The target is glutaredoxin from Pseudomonadota.

Target sequence: MSRSVLDQSCIHPSAVSSVGGGYQETLNEVQQALAENSIVVVGMAQNPFCRKARQQLQKSGHSFCDLSYGSYFSQWHRRLAIKLWSGWPSLPMVFVNGVLIGGANELQALASSGELDTLLSDKK

Starting nanobody, numbered sequentially along the chain: QVQLVESGGGSVQAGGSLRLSCAASGVTDSVYNMGWFRQAPGKQREFVAAIDLEDGSTYYADSVKGRFTITRDNAKNTMYLQMDSLKPEDTAVYYCNAVEWPSEYDVRPYWGQGTQVTVSS

Co-folded model of the target and the binder:
Amino acid sequence: MSRSVLDQSCIHPSAVSSVGGGYQETLNEVQQALAENSIVVVGMAQNPFCRKARQQLQKSGHSFCDLSYGSYFSQWHRRLAIKLWSGWPSLPMVFVNGVLIGGANELQALASSGELDTLLSDKK
Amino acid sequence: QVQLVESGGGSVQAGGSLRLSCAASGVTDSVYNMGWFRQAPGKQREFVAAIDLEDGSTYYADSVKGRFTITRDNAKNTMYLQMDSLKPEDTAVYYCNAVEWPSEYDVRPYWGQGTQVTVSS
């Protein structure tokens, strides 16, 4: 296990149903998008880094699924649940062929190196 | 630092209009959003409206859509909230807000002192 997660034995039974942030229907939606699309961006409105990620993909000519959950003060609980699920601490989250590559900075790096095109050419 | 000063609050009868102003200073190129929040007595502060400073996109709480309009005058570095068809439920202290994004991981909100809006039935 590469990241620290509080052991289940250290969680009181009365708290167990509240662990993980909830919103399973939202997590299912994200996972379905990952199964159906080669590129998925999970983000929000009013976030300049989400805008940068979308613009980078549009400029490169890549189609992508854009999952947007709320704005600056709306739907923050859904976004928290997604972060707890993925372990990625910010938005956007960019997935290529179901693999989290990171956020806007990581996408820019992969696009600049040409590795993004390589990852997409390796179809399942 | 970002400093925000609200004005334009006051008392008005239901169905009336008010226009709030927010004068901003110290706004850096890392400030991407400005907006309005409100807090009624005994309630939590709630989102009202926001404007994206890069592309001008606007966002509204459902309770105010169609009645409130947010605009910005770049020349005066001032943001406005036009409030039409006011209801007693709109009574609150209205706060101007700006949001700085120095990085993907760092979000810094700034708040004004607030201006009182009172809507009589």
């Amino acid at each position: 296990m590469s990241r620290s997660v509080l052991d289940q034995s250290c969680i009181h039974p009365s708290a167990v149903s509240s662990v993980g942030g909830g919103y399973q229907e939202t997590l299912n939606e994200v996972q379905q998008a990952l199964a159906e699309n080669s590129i998925v961006v999970v983000g929000m409105a009013q976030n300049p880094f989400c805008r940068k990620a979308r613009q980078q993909l549009q400029k490169s000519g890549h189609s992508f699924c854009d999952l947007s959950y709320g704005s600056y003060f709306s739907q923050w609980h859904r976004r928290l649940a997604i972060k707890l699920w993925s372990g990625w601490p910010s938005l956007p989250m960019v997935f290529v062929n179901g693999v989290l590559i990171g956020g806007a900075n990581e996408l820019q790096a992969l696009a600049s190196s040409g590795e993004l095109d390589t990852l997409l050419s390796d179809k399942k | 630092q970002v400093q925000l000063v609200e004005s334009g609050g006051g008392s008005v009868q239901a169905g009336g209009s008010l226009r709030l102003s927010c004068a901003a200073s110290g706004v850096t190129d890392s400030v991407y959003n400005m907006g309005w929040f409100r807090q009624a007595p005994g309630k939590q502060r709630e989102f009202v409206a926001a404007i994206d400073l890069e592309d001008g996109s606007t966002y509204y709480a459902d309770s105010v859509k169609g009645r409130f309009t947010i605009t910005r005058d770049n020349a005066k570095n001032t943001m406005y909230l036009q409030m039409d068809s006011l209801k007693p439920e709109d009574t609150a202290v209205y706060y101007c807000n700006a949001v700085e994004w120095p990085s993907e991981y760092d979000v810094r909100p700034y708040w004004g002192q607030g201006t009182q809006v009172t809507v009589s039935s």

Every structure and outcome here comes from computation, and none from a laboratory measurement.

## Variant 1: positions 32 and 55

We begin with glutamate in place of the nanobody's Tyr32, in CDR1, and serine in place of Asp55, in CDR2. The starting design has no reliable placement on the target, so neither residue has a known partner. The calculation finds little to choose between the two designs. The variant is just as unsettled, and the start remains our baseline.

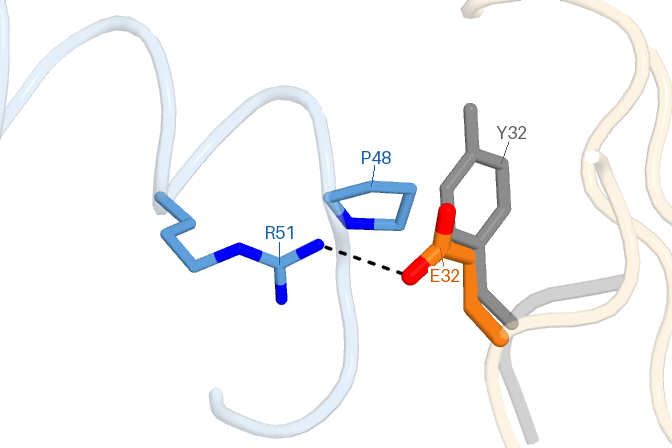
Glutamate in place of Tyr32 near target Pro48 and Arg51, with the old side chain gray, the new one orange and target residues blue. These views use one predicted model apiece and draw its polar contacts as dashes; only those that persist from model to model count as bonds in the text.

## Variant 2: positions 55 and 104

Next come methionine in place of Asp55 and, in CDR3, phenylalanine in place of Glu104, again with no established contacts. This variant comes out behind in the prediction. Two acids have become hydrophobic, but with the placement still uncertain, contacts cannot explain the result.

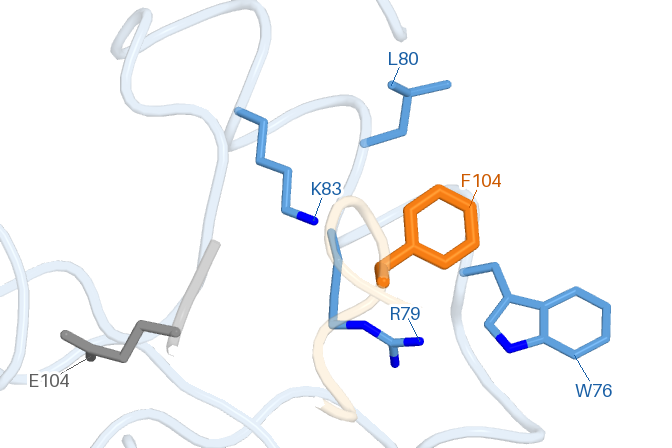
Phenylalanine in place of Glu104 near target Trp76, Arg79, Leu80 and Lys83, with the old binder laid onto the new pose.

## Variant 3: positions 55 and 104 again

At the same two unplaced residues, we try glutamate in place of Asp55 and glutamine in place of Glu104. The calculation favors the pair, which becomes the baseline.

Now we can see an interface. Glu55 forms a salt bridge with the target's Arg51. Gln104 rests against target Phe49 and Asn105, and hydrogen-bonds through its backbone to Ser90. It also bonds to Glu106 and to the backbone of Ala104 and Asn105. A neutral amide plausibly suits this acid-flanked spot, though the two changes share the credit.

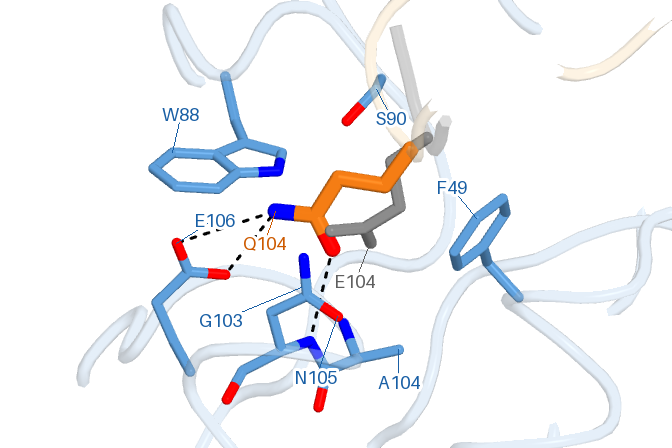
Glutamine in place of Glu104 among target Phe49, Ser90, Ala104, Asn105 and Glu106.

## Variant 4: position 59

Here we have methionine in place of CDR2's Tyr59, which lies against the target's Gln46. The variant comes out ahead in the prediction, and we keep it.

Met59 touches both Gln46 and Ser71 of the target. Nearby, the nanobody's Ala50, Asp52 and Glu54 gain packing against target Phe73, Gln46 and Arg51, respectively. A slimmer, flexible side chain probably lets CDR2 settle closer.

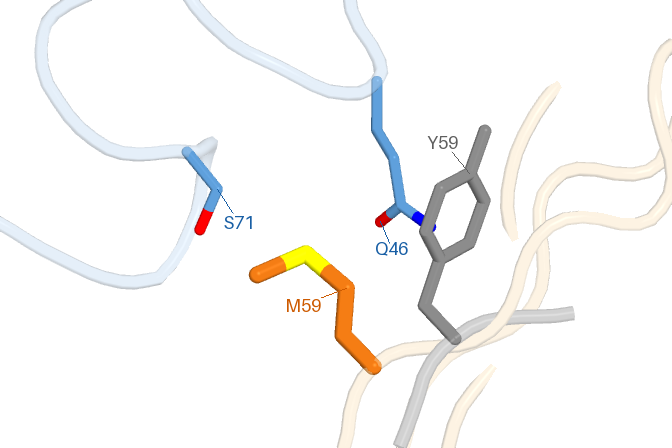
Methionine in place of Tyr59 beside target Gln46 and Ser71.

## Variant 5: positions 32, 101 and 104

Take phenylalanine in place of Tyr32, tyrosine in place of Trp101, and glutamate in place of Gln104. On the target, Tyr32 touches Pro48, Trp101 covers Asn47, Pro48, Phe49 and Tyr72, and Gln104 bonds around Asn105. The combination is disfavored by the calculation.

Phe32 touches more of the target, but Tyr101 keeps only Pro48, and Glu104 brings a negative charge near target Glu106. Lost coverage or repulsion could be responsible.

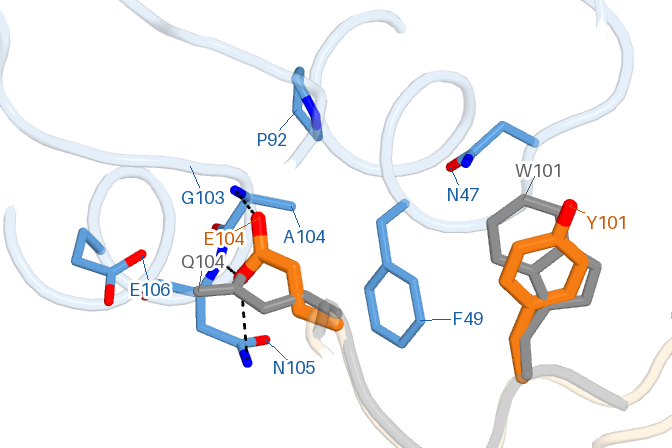
Glutamate in place of Gln104 and tyrosine in place of Trp101, with target Asn47, Phe49, Asn105 and Glu106.

## Variant 6: positions 51, 52 and 59

In CDR2 we put aspartate in place of Ile51, threonine in place of Asp52, and tyrosine in place of Met59. All three old residues meet target Gln46, Ile51 only lightly. Asp52 also pairs with target Arg51, and Met59 reaches Ser71. The prediction puts this variant behind.

That salt bridge and the Ser71 contact disappear, as does the backbone hydrogen bond from the nanobody's Ser57 to Gln46. The loop's whole grip appears to loosen.

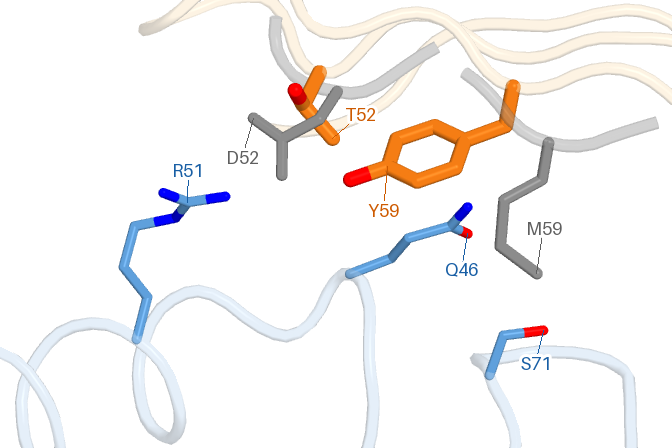
Tyrosine in place of Met59 and threonine in place of Asp52, near target Gln46, Arg51 and Ser71.

## Variant 7: positions 33, 103 and 105

Now consider leucine in place of Asn33, glutamate in place of Ser103, and phenylalanine in place of Tyr105. Asn33 hydrogen-bonds to the backbone of target Gln46, Ser103 grazes Phe49, and Tyr105 leans on Pro89 and Ser90. The variant falls far behind in the prediction.

It has no dependable placement. Leucine's side chain cannot hydrogen-bond as asparagine's does, which is one possible cause.

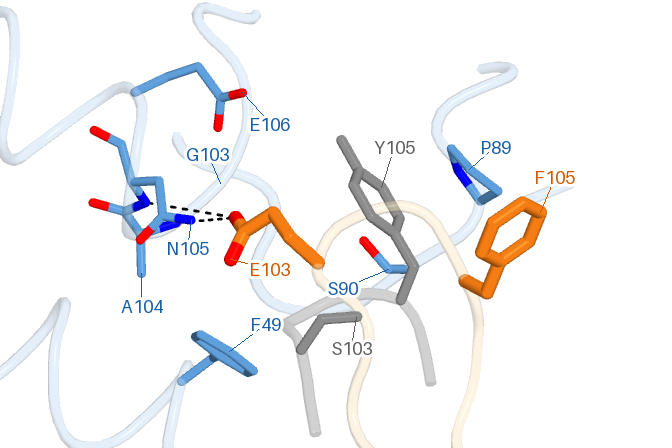
Phenylalanine in place of Tyr105 and glutamate in place of Ser103, near target Phe49, Pro89, Ser90 and Glu106.

## Variant 8: positions 32, 54 and 105

This variant has phenylalanine in place of Tyr32, aspartate in place of Glu54, and proline in place of Tyr105. The old residues meet the target at Pro48, at Arg51 through a salt bridge, and at Pro89 and Ser90, respectively. The calculation strongly disfavors it.

The placement again becomes uncertain. A shorter acid might miss the arginine, or proline might distort CDR3.

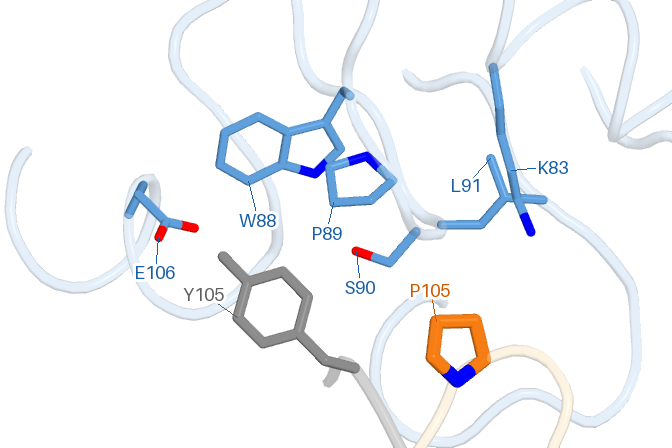
Proline in place of Tyr105 near target Trp88, Pro89 and Ser90, with the variant laid onto the earlier design's pose.

## Variant 9: positions 32, 50 and 105

We try arginine in place of Tyr32, valine in place of Ala50, and leucine in place of Tyr105. The old side chains rest on target Pro48, Phe73, and the Pro89–Ser90 stretch, respectively. This one comes out well behind in the prediction.

Arg32 still meets Pro48, but Leu105 only skims its partners, and Val50 touches Gln46 instead of Phe73. The nanobody's Asp52, Glu54 and Ser57 all lose contacts, so extra bulk at position 50 may be displacing CDR2.

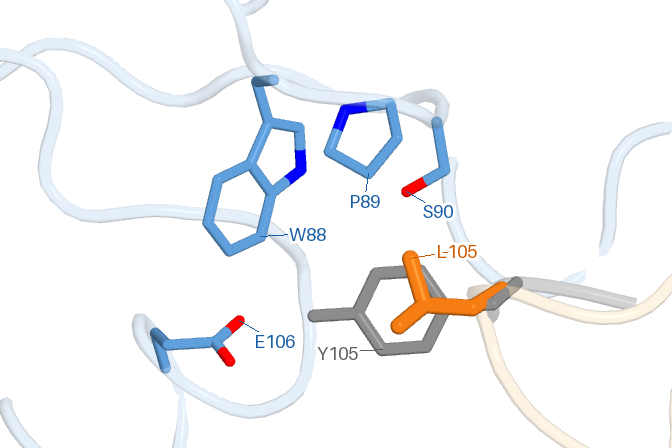
Leucine in place of Tyr105 near target Trp88, Pro89, Ser90 and Glu106.

## Variant 10: position 58

The change is valine in place of CDR2's Thr58, which just brushes target Gln46. The prediction stays about level, and the baseline stands. Valine is similar in shape and makes the same faint contact, suggesting that the hydroxyl contributes little.

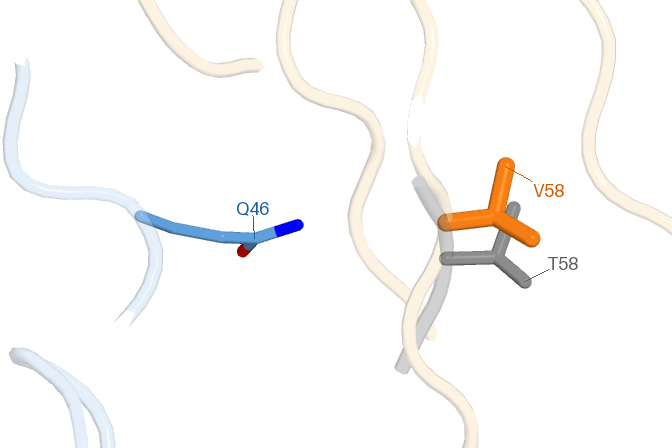
Valine in place of Thr58 near target Gln46.

## Variant 11: positions 32, 101 and 109

Here are leucine in place of Tyr32, isoleucine in place of Trp101, and methionine in place of Pro109. Tyr32 and Trp101 share the target's Pro48, the tryptophan extending to Asn47, Phe49 and Tyr72, while Pro109 grazes Tyr72. The set is heavily disfavored by the calculation.

Much of the contact survives, and Met109 sits more firmly on Tyr72, but Ile101 misses Asn47. Smaller aliphatic groups may cover Pro48 less well than flat aromatic rings.

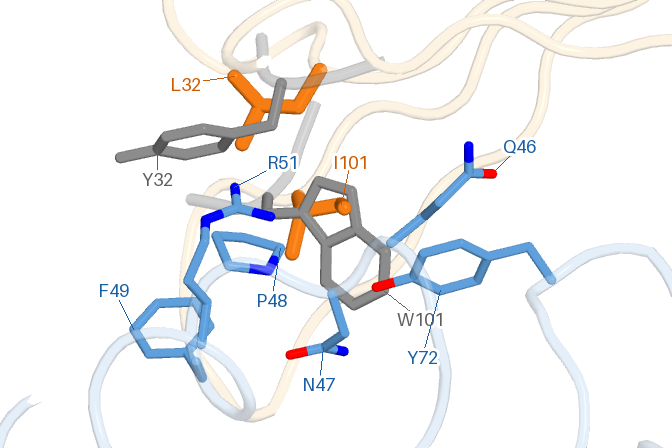
Isoleucine in place of Trp101 and leucine in place of Tyr32, around target Asn47, Pro48, Phe49 and Tyr72.

## Variant 12: the starting residues at 55 and 104

We put aspartate in place of Glu55, a partner of target Arg51, and glutamate in place of Gln104, which bonds around target Asn105 and Glu106. The calculation rates this roughly even with the baseline, which we retain.

Asp55 keeps the salt bridge. Glu104 still bonds to target Ala104 and Asn105, despite the like charge of Glu106. With Met59 present, then, the starting pair does about as well, and repulsion alone seems a weak explanation for variant 5.

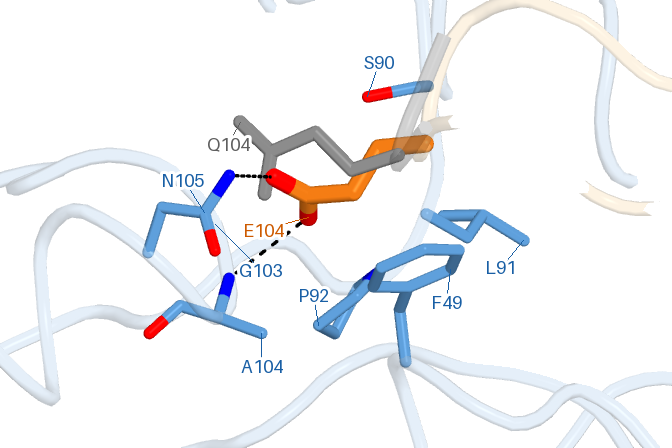
Glutamate in place of Gln104 among target Phe49, Ser90, Gly103, Ala104 and Asn105.

## Variant 13: positions 30, 34 and 97

Next we have asparagine in place of Ser30, valine in place of Met34, and methionine in place of Asn97. The two CDR1 residues make no lasting target contact, and Asn97, at the base of CDR3, only skims target Phe73. The prediction puts the variant ahead, and all three changes carry forward.

Asn30 and Val34 stay off the target, while Met97 settles against Phe73 and the nanobody's Ser57 gains a hydrogen bond to Gln46. Hydrophobic packing on the ring is the likeliest reason, though indirect help from CDR1 remains possible.

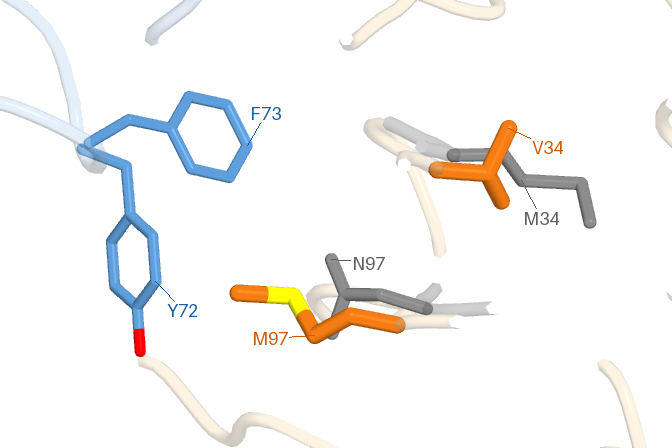
Methionine in place of Asn97 and valine in place of Met34, with target Tyr72 and Phe73.

## Variant 14: positions 33, 52 and 107

Now take aspartate in place of Asn33, tyrosine in place of Asp52, and leucine in place of Val107. On the target, Asn33 bonds to the Gln46 backbone, Asp52 meets Gln46 and pairs with Arg51, and Val107 touches Tyr72. The variant lands far behind in the prediction.

No reliable placement remains. Removing a side-chain hydrogen-bond donor and a salt-bridging acid together could well undo the grip around Gln46.

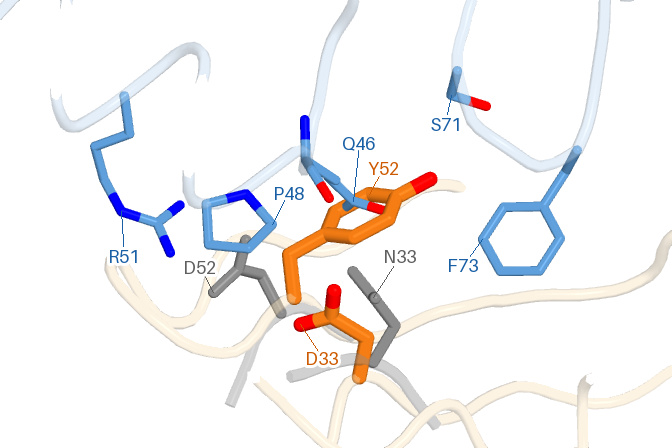
Tyrosine in place of Asp52 and aspartate in place of Asn33 near target Gln46 and Arg51, with the variant laid onto the earlier design's pose.

## Variant 15: positions 97 and 99

In CDR3 we try lysine in place of Met97 and serine in place of Val99, which lie against target Phe73 and Tyr72, respectively. The calculation disfavors this by a wide margin.

Lys97 leaves Phe73 to touch and hydrogen-bond with Tyr72, which Ser99 hardly reaches. Polar groups seem a poor exchange for hydrophobic cover on these rings.

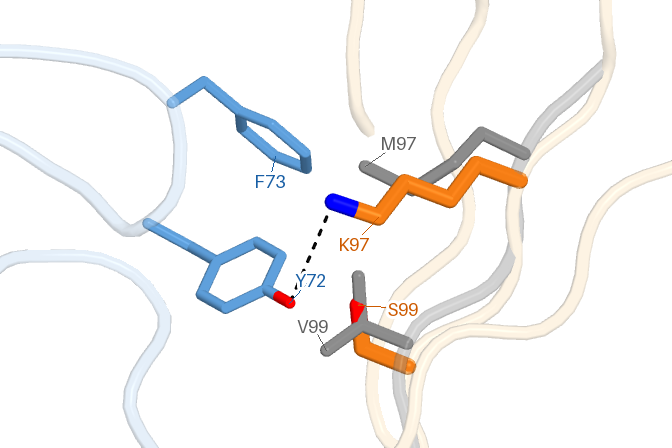
Lysine in place of Met97 and serine in place of Val99, beside target Tyr72 and Phe73.

## Variant 16: positions 32, 103 and 105

This time it is arginine in place of Tyr32, threonine in place of Ser103, and threonine in place of Tyr105. Tyr32 touches target Pro48, Ser103 brushes Phe49, and Tyr105 now rests on Trp88 and Pro89. In the prediction, the variant trails badly.

Its placement is uncertain, so contacts offer no explanation. Arg32 also appeared in variant 9, and may sit poorly near the target's positive Arg51.

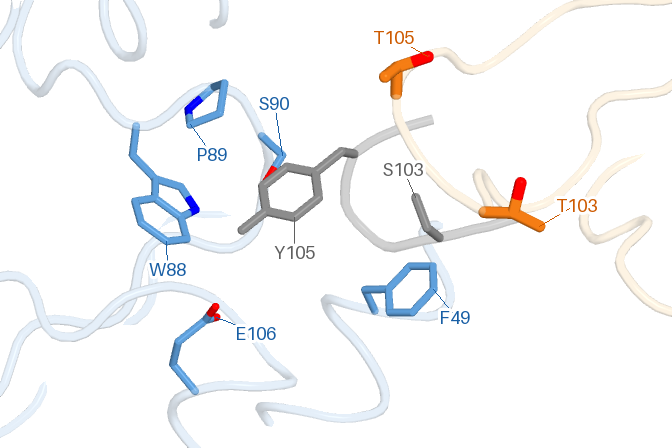
Threonine in place of both Tyr105 and Ser103 near target Phe49, Trp88 and Pro89, with the variant laid onto the earlier design's pose.

## Variant 17: position 55

Consider tyrosine in place of Glu55, which lies along target Arg51 and forms a salt bridge with it. The change is disfavored by the calculation.

Tyr55 still touches the arginine and adds a hydrogen bond to the target's Gln55, but the charge pairing is gone. Since this change stands alone, it is good evidence that the position prefers an acid.

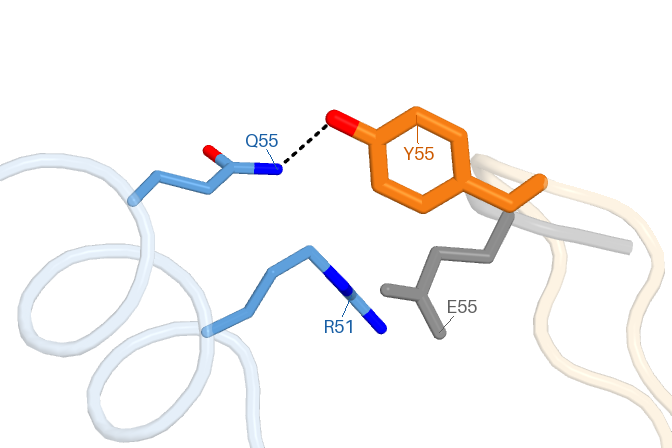
Tyrosine in place of Glu55 beside target Arg51 and Gln55.

## Variant 18: positions 55, 99 and 105

We put aspartate in place of Glu55, leucine in place of Val99, and serine in place of Tyr105. The old residues meet the target at Arg51, at Tyr72, and at Trp88 and Pro89, respectively. This variant comes out ahead in the prediction and becomes the baseline.

Asp55 preserves the salt bridge, and Leu99 spans both Tyr72 and Phe73, plausibly the source of the gain. Ser105 only grazes target Ser90, and Trp101 loses touch with Tyr72. A large ring at 105 is evidently dispensable here, so its loss alone is unlikely to explain the earlier setbacks.

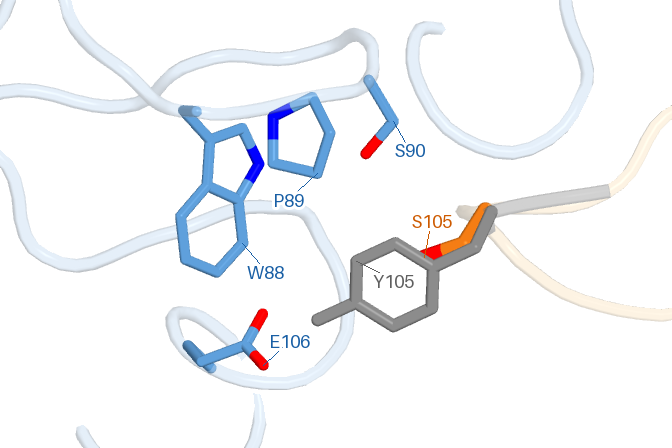
Serine in place of Tyr105 near target Trp88, Pro89, Ser90 and Glu106.

## What this target wants

Variant 18 is the best design overall, far ahead of the start in the prediction and with a confidently modelled interface. It differs from the start by Asn30, Val34, Met59, Met97, Leu99, Gln104 and Ser105.

Final sequence: QVQLVESGGGSVQAGGSLRLSCAASGVTDNVYNVGWFRQAPGKQREFVAAIDLEDGSTMYADSVKGRFTITRDNAKNTMYLQMDSLKPEDTAVYYCMALEWPSQSDVRPYWGQGTQVTVSS

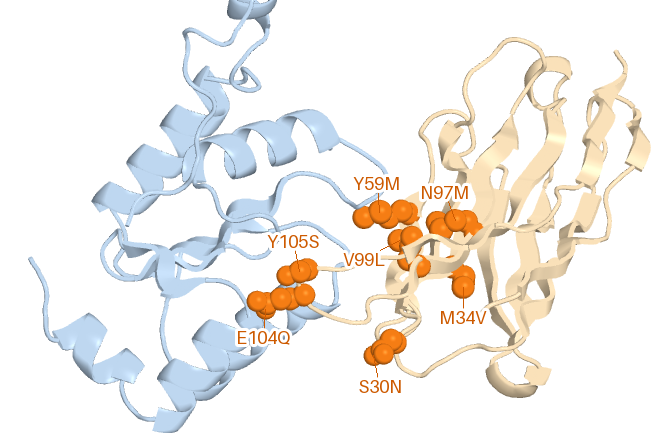
The final complex, with the target pale blue, the binder pale orange and side chains that differ from the start as orange spheres.

The predictions favor hydrophobic cover for the target's Tyr72 and Phe73, supplied by the nanobody's Met97, Leu99, Val107, Ala50 and framework Phe37 and Phe47. They favor acids at 52, 54 and 55 around target Arg51, with either aspartate or glutamate serving at 55. Target Gln46 takes hydrogen bonds from Asn33 and Ser57 and packing from the flexible Met59.

Over target Pro48, the favored designs keep Tyr32 and Trp101, although neither was tested alone. Gln104 bonds into the target's Ala104–Glu106 stretch, where glutamate can also be tolerated, and position 105 can be small.

The predictions argue against polar side chains at 97 and 99, dropping the acids facing Arg51, and bringing tyrosine back to 59. More tentatively, because these changes came in groups, they discourage replacing Tyr32, Asn33 or Trp101 and enlarging Ala50.